The target was a DUF11 domain-containing protein from Chloroflexota, or possibly one domain of it: MPDNKTITDPVAEIAERALRKTSVLNLAGWDGSDQRYVFVAPYDCNIDQVQIVSDTGVAASDTNYYAFQVQNLTQAEALLASAKTTESTGGTAITADVAYTLDPDQNAVVDDGDVIELQVTETGVATDLTSAEILVVVEYT

The starting design was a minibinder of 83 residues: DKNIKRMQNMVNQLKEYLELLKKAKSEGKMSTIRIIAKWAMRLYLFFVEIYEEELEEEEAKELAEEFFKLYDEFMEIYKEIMN

Computed backbone of the complex, before any changes:
Amino acid sequence: MPDNKTITDPVAEIAERALRKTSVLNLAGWDGSDQRYVFVAPYDCNIDQVQIVSDTGVAASDTNYYAFQVQNLTQAEALLASAKTTESTGGTAITADVAYTLDPDQNAVVDDGDVIELQVTETGVATDLTSAEILVVVEYT
Amino acid sequence: DKNIKRMQNMVNQLKEYLELLKKAKSEGKMSTIRIIAKWAMRLYLFFVEIYEEELEEEEAKELAEEFFKLYDEFMEIYKEIMN
Repeated sequence: MPDNKTITDPVAEIAERALRKTSVLNLAGWDGSDQRYVFVAPYDCNIDQVQIVSDTGVAASDTNYYAFQVQNLTQAEALLASAKTTESTGGTAITADVAYTLDPDQNAVVDDGDVIELQVTETGVATDLTSAEILVVVEYT
Repeated sequence: DKNIKRMQNMVNQLKEYLELLKKAKSEGKMSTIRIIAKWAMRLYLFFVEIYEEELEEEEAKELAEEFFKLYDEFMEIYKEIMN
């Protein structure tokens, strides 16, 4: 029996789940700075989140860290206003086997056929990911 | 107006690439230098293409002056590194 005080969300939540899609890509690891194609938009859509899963963790460090950006190459637009980093201050460590999330906060609506690239820069000597198994998930609607 | 926003975004991106280039230079990270240069050169080509659609617009001219000044500084540093 529905609760009248909370009726406003149940149908919308079901419809939202039905529309959400994922694109999943297994990538070779990297060491240092790198770039990888991760998504080609199959239609006009919103990029809701990009997830990175590594079998190798990266400790948080203000000296030795990775910075991640998501680029719409077709439009020359960054989807993150600020790169997400593995810094101790203001950043987040990558935990092995746990999704590390990149949340677009600008330019998240992309056109059919737009090519999305994951960009990584290394400061100092961050954890070597050359032998890591990397999974990238793009969630979109 | 859409193109003006894109040009402003590209100026902001080039500022970020310039700072990344300076940091990578100070660390001697040649692979990082090369990839940042690739991103900046790609951005330059796209910027020129967009600017060519807005040649009559004063705001676009101001953004182009800023962009090309930043790009000249980027390339000066990059050429120094590669020599």

The site was a largely polar surface of strands and loops. The binder's first helix reached from target Gln75 and Ala76 to Thr123 and Gly124, and Lys29, in the binder loop that followed, formed a salt bridge with target Glu122. The second helix lay against target Ser33, Asp34 and Gln35, resting its Trp39 on target Gln119 and Thr121 and pairing its Arg42 with target Glu117. All structures and binding outcomes described here were computed, not measured.

The mutant S31K+F46Y was predicted to bind more avidly than the starting design. Where binder Ser31 had made no lasting contact, the longer, positively charged lysine formed a salt bridge with target Asp34 and a hydrogen bond to the Asp31 backbone. Binder Phe46 had rested on target Gln75 and Ala76, whereas tyrosine only brushed Leu73. The first helix also gained salt bridges to target Glu77 and Asp111. Both replacements were carried forward, their separate contributions unknown.

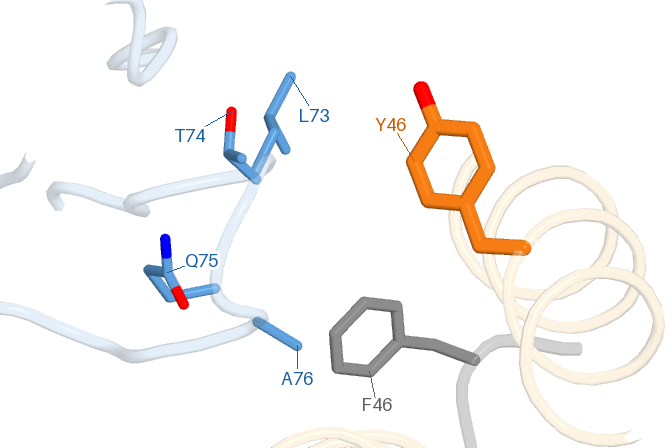
F46Y beside target Leu73 to Ala76, with the old side chain gray, the new one orange and target residues blue. Here and below, any dashes link polar atoms that lie close in one sampled model; the text counts only contacts that most of the models share.

E27K+Y46F was, by prediction, a heavy loss for binding, and no reliable complex emerged. Binder Glu27 had lain at the edge of target Glu122, Thr123 and Gly124. Since the starting design had docked with Phe46, suspicion fell on the charge reversal, although the slight contacts of Glu27 did not explain it.

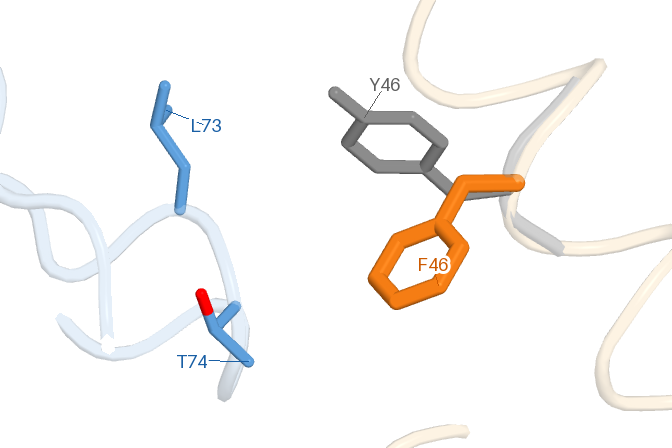
Y46F overlaid on the earlier pose, near target Leu73 and Thr74.

With K23L+T32L+W39T, the hold on the target was expected to weaken greatly, and the binder could not be placed with confidence. Its three original side chains had all made hydrogen bonds: lysine to target Tyr65 and Thr123, threonine to Ser33 and tryptophan to Gln35. Leucine side chains could supply none, and threonine was probably too small to cover target Gln119 and Thr121 as the indole ring had.

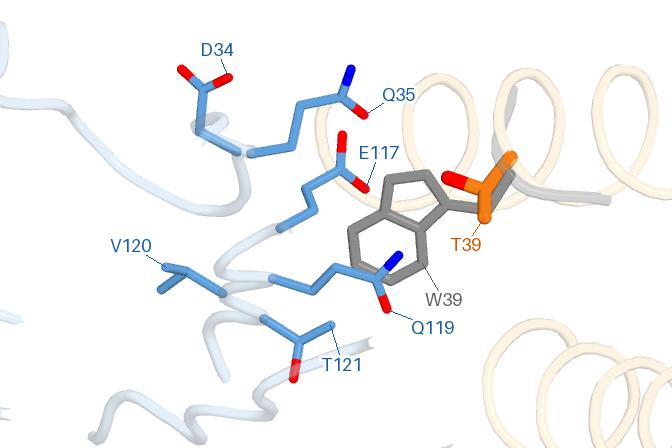
W39T overlaid on the earlier pose, near target Gln35, Gln119 and Thr121.

Next to the best design so far, Q13K+I35L was predicted to bind far worse. Binder Gln13 had hydrogen-bonded to target Gln71 and leaned on Ala76, while lysine merely grazed that area. Binder Leu35 kept isoleucine's contacts with target Ser33 and Asp34 and added Gln35. The damage therefore seemed to lie along the first helix, which also lost links to target Gln75 and Glu77.

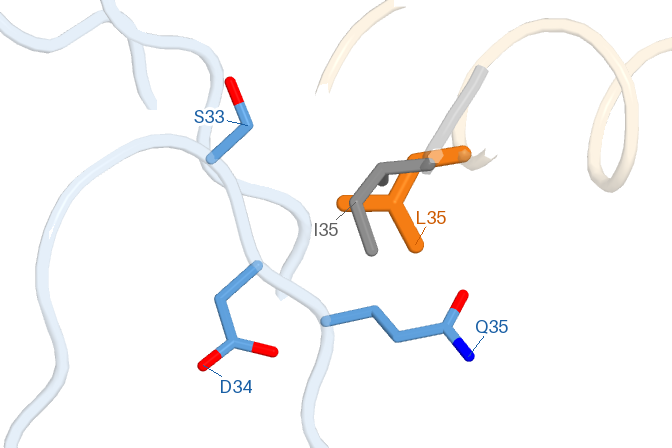
I35L beside target Ser33, Asp34 and Gln35.

The binder with Y17R+T32I was expected to bind much less avidly, and its position was left uncertain. Isoleucine kept the branched shape of binder Thr32 but lacked a hydroxyl to offer target Ser33. Arginine put a flexible, charged chain where the ring of binder Tyr17 had skirted target Gln71 and Gln119. Either could have been responsible.

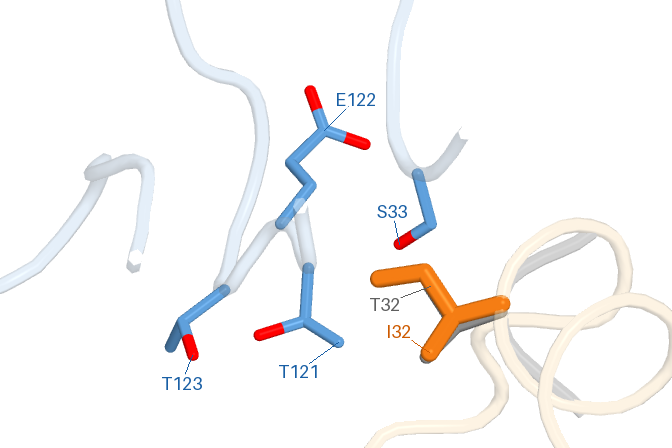
T32I overlaid on the earlier pose, near target Ser33 and Glu122.

N9R+K29P counted as roughly neutral for predicted binding and was not kept. Binder Asn9 had engaged target Gln75 and Ala76, and binder Lys29 had held target Glu122 and Gly124. The mutant docked differently, with arginine against target Asp44, Cys45 and Asn46 and proline against target Asp9. The tie thus said little about what the original site tolerated.

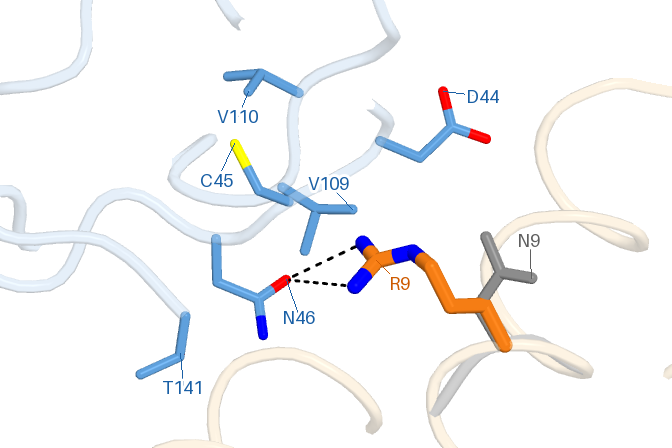
N9R near target Asp44, Cys45 and Asn46, with the old binder overlaid on the new pose.

When I35V+R42E was applied, the modelled interaction weakened sharply. Glutamate in place of binder Arg42 would have faced a like charge at target Glu117, and valine shortened the side chain that had covered target Ser33 and Asp34. Perhaps for these reasons the binder moved, pairing its Glu42 with target Arg20 and leaving its Val35 without a steady partner.

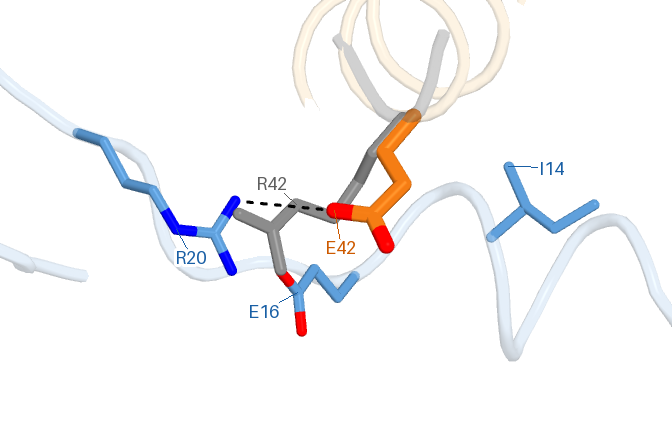
R42E near target Ile14, Glu16 and Arg20, with the old binder overlaid on the new pose.

Compared with the best design so far, R6L+E16K was predicted to bind better. Binder position 6 traded a hydrogen bond to the target Thr74 backbone for packing against Gln75, whose methylene groups offered leucine a plausible nonpolar surface. Binder Tyr46 now bonded to that backbone instead. Position 16 made no steady contact before or after, so any effect there was presumably indirect. Both replacements were kept.

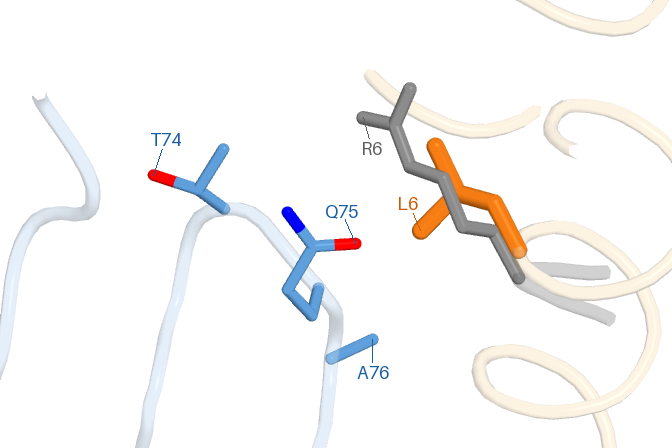
R6L beside target Thr74, Gln75 and Ala76.

The mutant Y17S+W39H was expected to bind far less avidly and gave no dependable pose. Two large aromatic binder residues near target Gln119 had shrunk at once. Histidine retained a ring, but probably could not span target Gln35, Gln119 and Thr121 as tryptophan had.

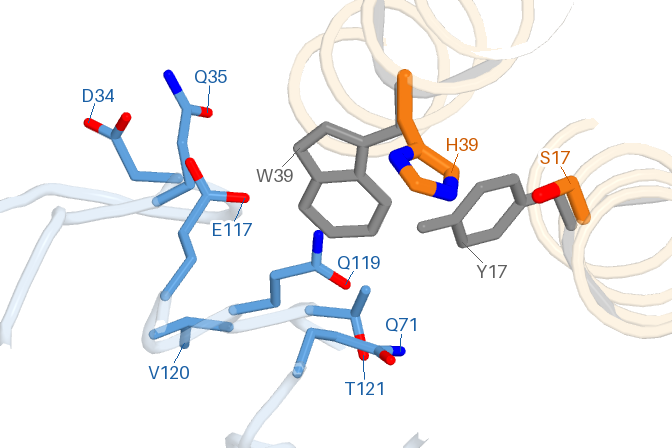
Y17S+W39H overlaid on the earlier pose, near target Gln35, Gln71, Gln119 and Thr121.

I35M+Y46N was a large loss for computed binding. Methionine touched more than isoleucine had, adding target Asp34 and Gln35 to Ser33. Binder Asn46, however, lost tyrosine's packing and backbone hydrogen bond at target Thr74, apparently being too short to reach. As with leucine earlier, broader contact at position 35 did not ensure a better design.

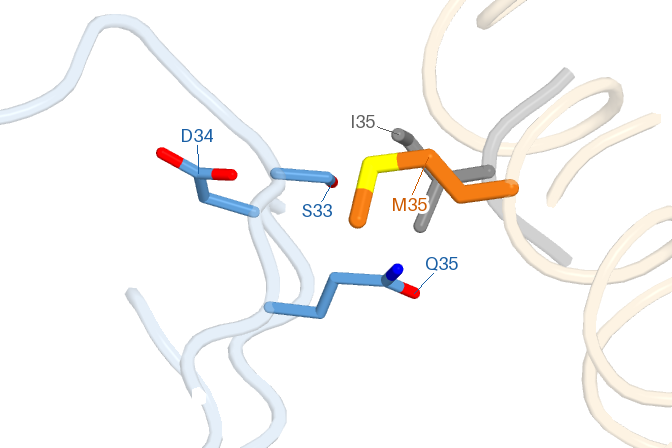
I35M beside target Ser33, Asp34 and Gln35.

With N9D+E27I+K31R, association was predicted to weaken severely, and no convincing complex was found. Binder Asn9 had hydrogen-bonded to target Glu77 and the Gln75 backbone; aspartate, lacking the amide donor, would likely have repelled that glutamate. The mutant also put a hydrophobic group near target Glu122 and altered the lysine that had bonded to target Asp31, so the blame could not be assigned.

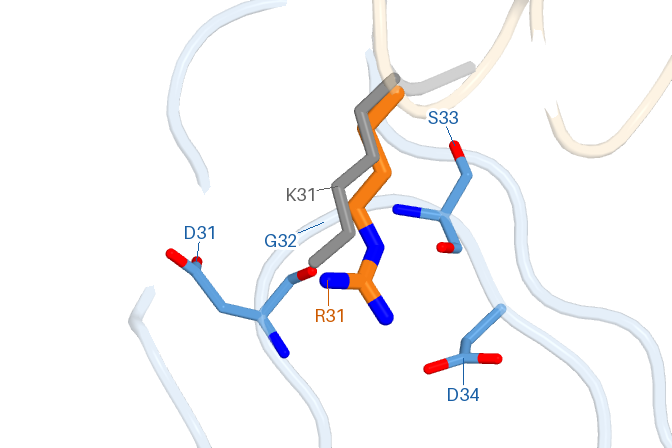
K31R overlaid on the earlier pose, near target Asp31 to Asp34.

Against the best design so far, Y17G+K38N was computed to bind much worse, with no settled pose. Binder Tyr17 had only grazed target Gln71 and Gln119, as binder Lys38 had target Gln35, so lost contacts explained little. Glycine and asparagine, both poor helix formers, may have destabilized the binder itself.

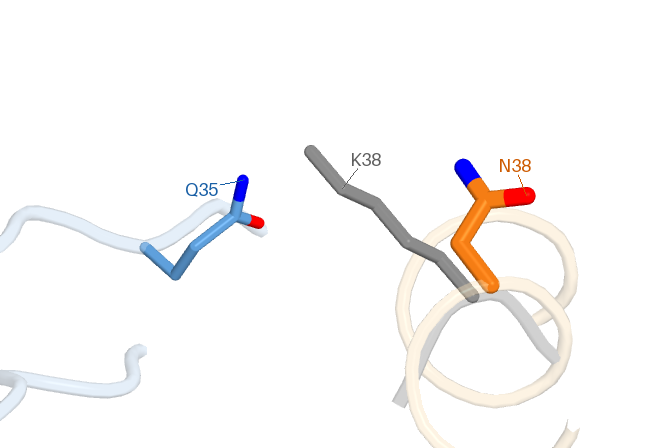
K38N overlaid on the earlier pose, near target Gln35.

The binder with M10L+M30K+L43A was predicted to bind more avidly. Its Leu10 settled against target Ala76, which methionine had scarcely reached, a reasonable match of two nonpolar side chains. Binder Ala43 gave up a marginal contact with the same alanine, and position 30 stayed out of the interface. Elsewhere, binder Tyr17 gained a hydrogen bond to target Gln119, while binder Gln13 lost one to target Gln71. The three replacements, never tested singly, were carried forward together.

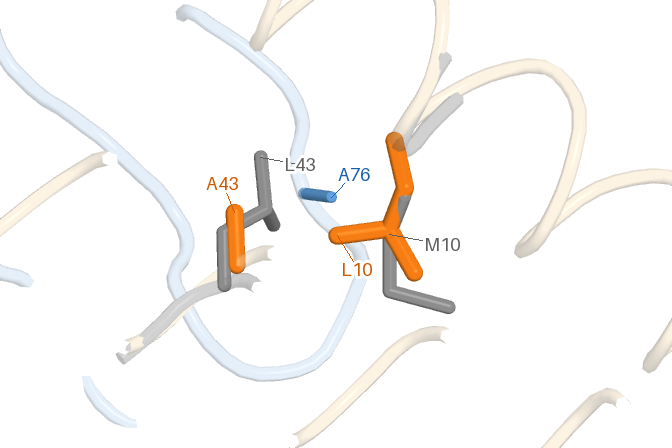
M10L+L43A beside target Ala76.

K29L+R42F was a major setback for predicted binding and left the pose unresolved. The two hydrophobic replacements removed the positive charges paired with target Glu122 and Glu117. Phenylalanine might still have leaned on target Leu73, as arginine had, but neither new side chain could form a salt bridge.

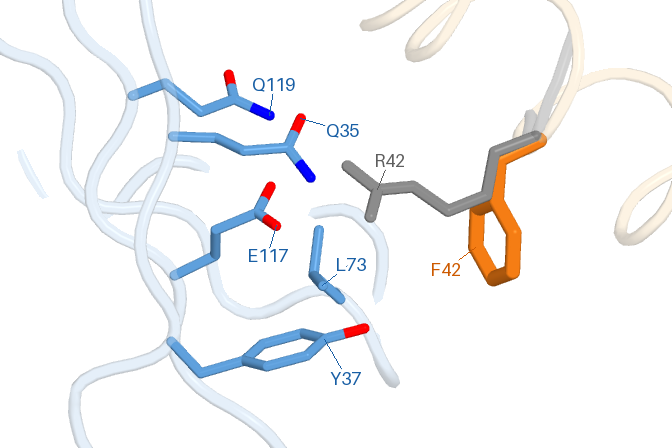
R42F overlaid on the earlier pose, near target Tyr37, Leu73 and Glu117.

When K5E+K23E+K29R was introduced, the grip on the target was expected to weaken. Binder position 5 went from a salt bridge with target Glu77 to a like charge beside it, and position 23 lost its hydrogen bond to target Thr123. Binder Arg29 bonded to target Thr123 and the Glu122 backbone, but without lysine's salt bridge. A new ion pair between binder Lys2 and target Asp111 apparently did not compensate.

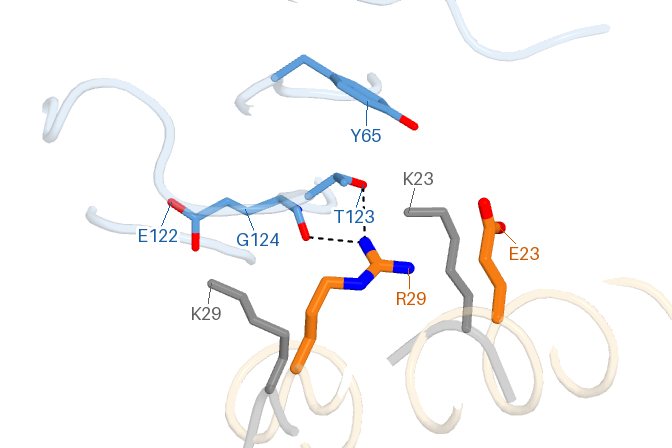
K23E+K29R beside target Tyr65, Glu122, Thr123 and Gly124.

Beside the best design so far, Y17V+K38R was predicted to bind far worse and could not be docked reliably. Valine could not reproduce the hydrogen bond from binder Tyr17 to target Gln119, whereas arginine preserved the charge of a lysine that only skimmed target Gln35. Loss of the tyrosine seemed the likelier cause, in keeping with the arginine, serine and glycine mutants there.

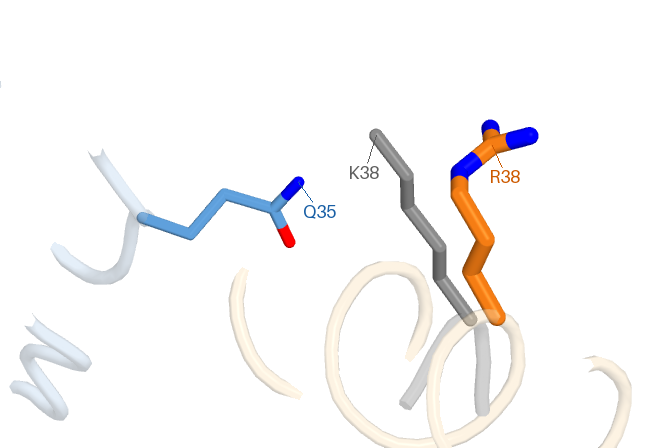
K38R overlaid on the earlier pose, near target Gln35.

The mutant L6S+L20A+E27D was expected to bind much less avidly, and its placement was doubtful. Each replacement shortened a binder side chain: Leu6 had rested on target Gln75, Leu20 had brushed target Thr121, and Glu27 had lain against target Thr123. Packing was probably thinned along the whole first helix.

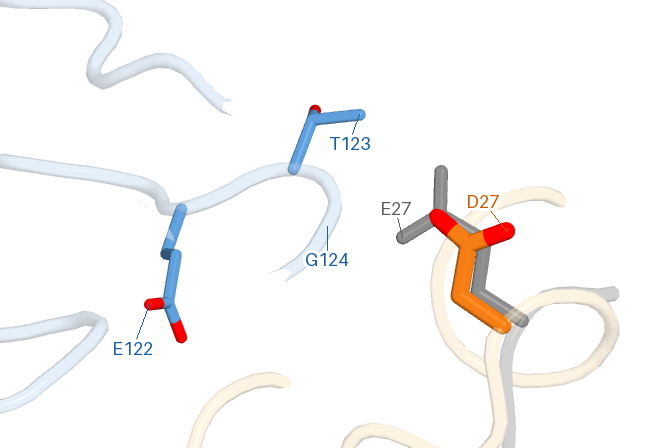
E27D beside target Glu122, Thr123 and Gly124.

L6E+K23R+K31G was a severe loss for modelled binding, yielding no trustworthy complex. Glutamate put a charge where leucine had met target Gln75, and arginine enlarged the group that had bonded to target Thr123. Glycine removed the side chain reaching the target Asp31 backbone and may also have loosened the second helix.

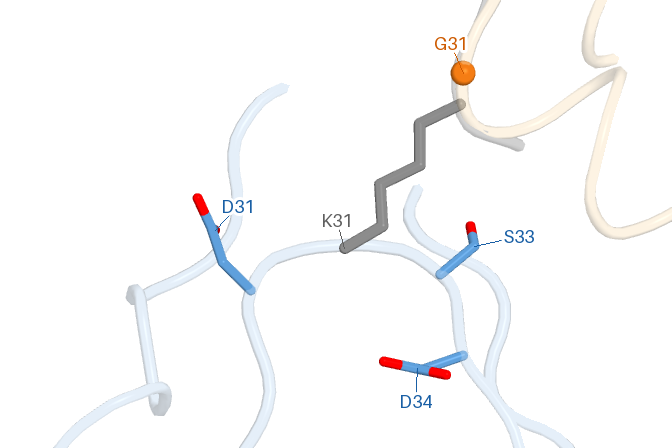
K31G overlaid on the earlier pose, near target Asp31, Ser33 and Asp34.

With T32S+Y46Q, binding was predicted to persist about unchanged. Serine kept threonine's hydrogen bond to target Ser33, and glutamine kept tyrosine's to the target Thr74 backbone. This suggested that a polar group with the necessary reach mattered more than bulk at these binder positions. The replacements were not adopted.

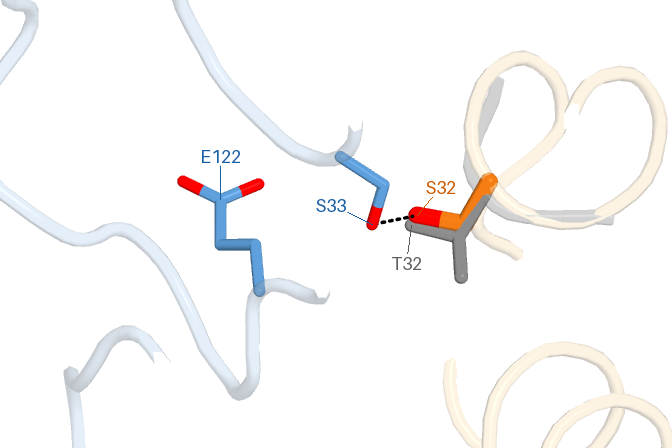
T32S beside target Ser33 and Glu122.

The best design overall carried R6L+M10L+E16K+M30K+S31K+L43A+F46Y and was predicted to bind far better than the start, through a confidently modelled interface: DKNIKLMQNLVNQLKKYLELLKKAKSEGKKKTIRIIAKWAMRAYLYFVEIYEEELEEEEAKELAEEFFKLYDEFMEIYKEIMN

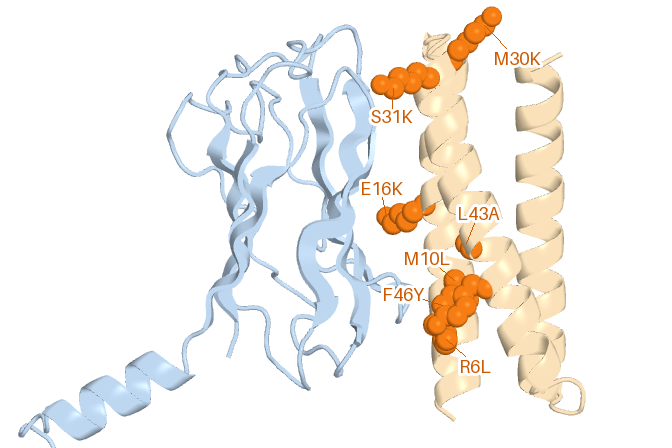
The final complex, with the target pale blue, the binder pale orange and side chains that differ from the start as orange spheres.

The predictions favored a binder that met the target's acidic residues with positive charge: Lys5 for target Glu77, Lys29 for target Glu122, Arg42 for target Glu117, and Lys31 near target Asp31 and Asp34. They favored leucines at binder positions 6 and 10 against target Gln75 and Ala76, flanked by the neutral amides of binder Asn9 and Gln13. Over target Gln119 they preferred large aromatics able to hydrogen-bond, the binder's Tyr17 and Trp39. Binder Lys23 and Glu27 at target Thr123, and binder Ile35 at target Ser33, filled out the interface, along with a small hydroxyl side chain at position 32 and a long polar one, tyrosine or glutamine, at 46.

Because replacements always came in groups, these preferences remained inferences. Taken together, the predictions argued against shrinking the binder's Tyr17 or Trp39, exchanging its hydrogen-bonding or charged groups at 23, 32 or 42 for hydrophobic ones, introducing glycine into its helices, and placing acids opposite target Glu77 or Glu117.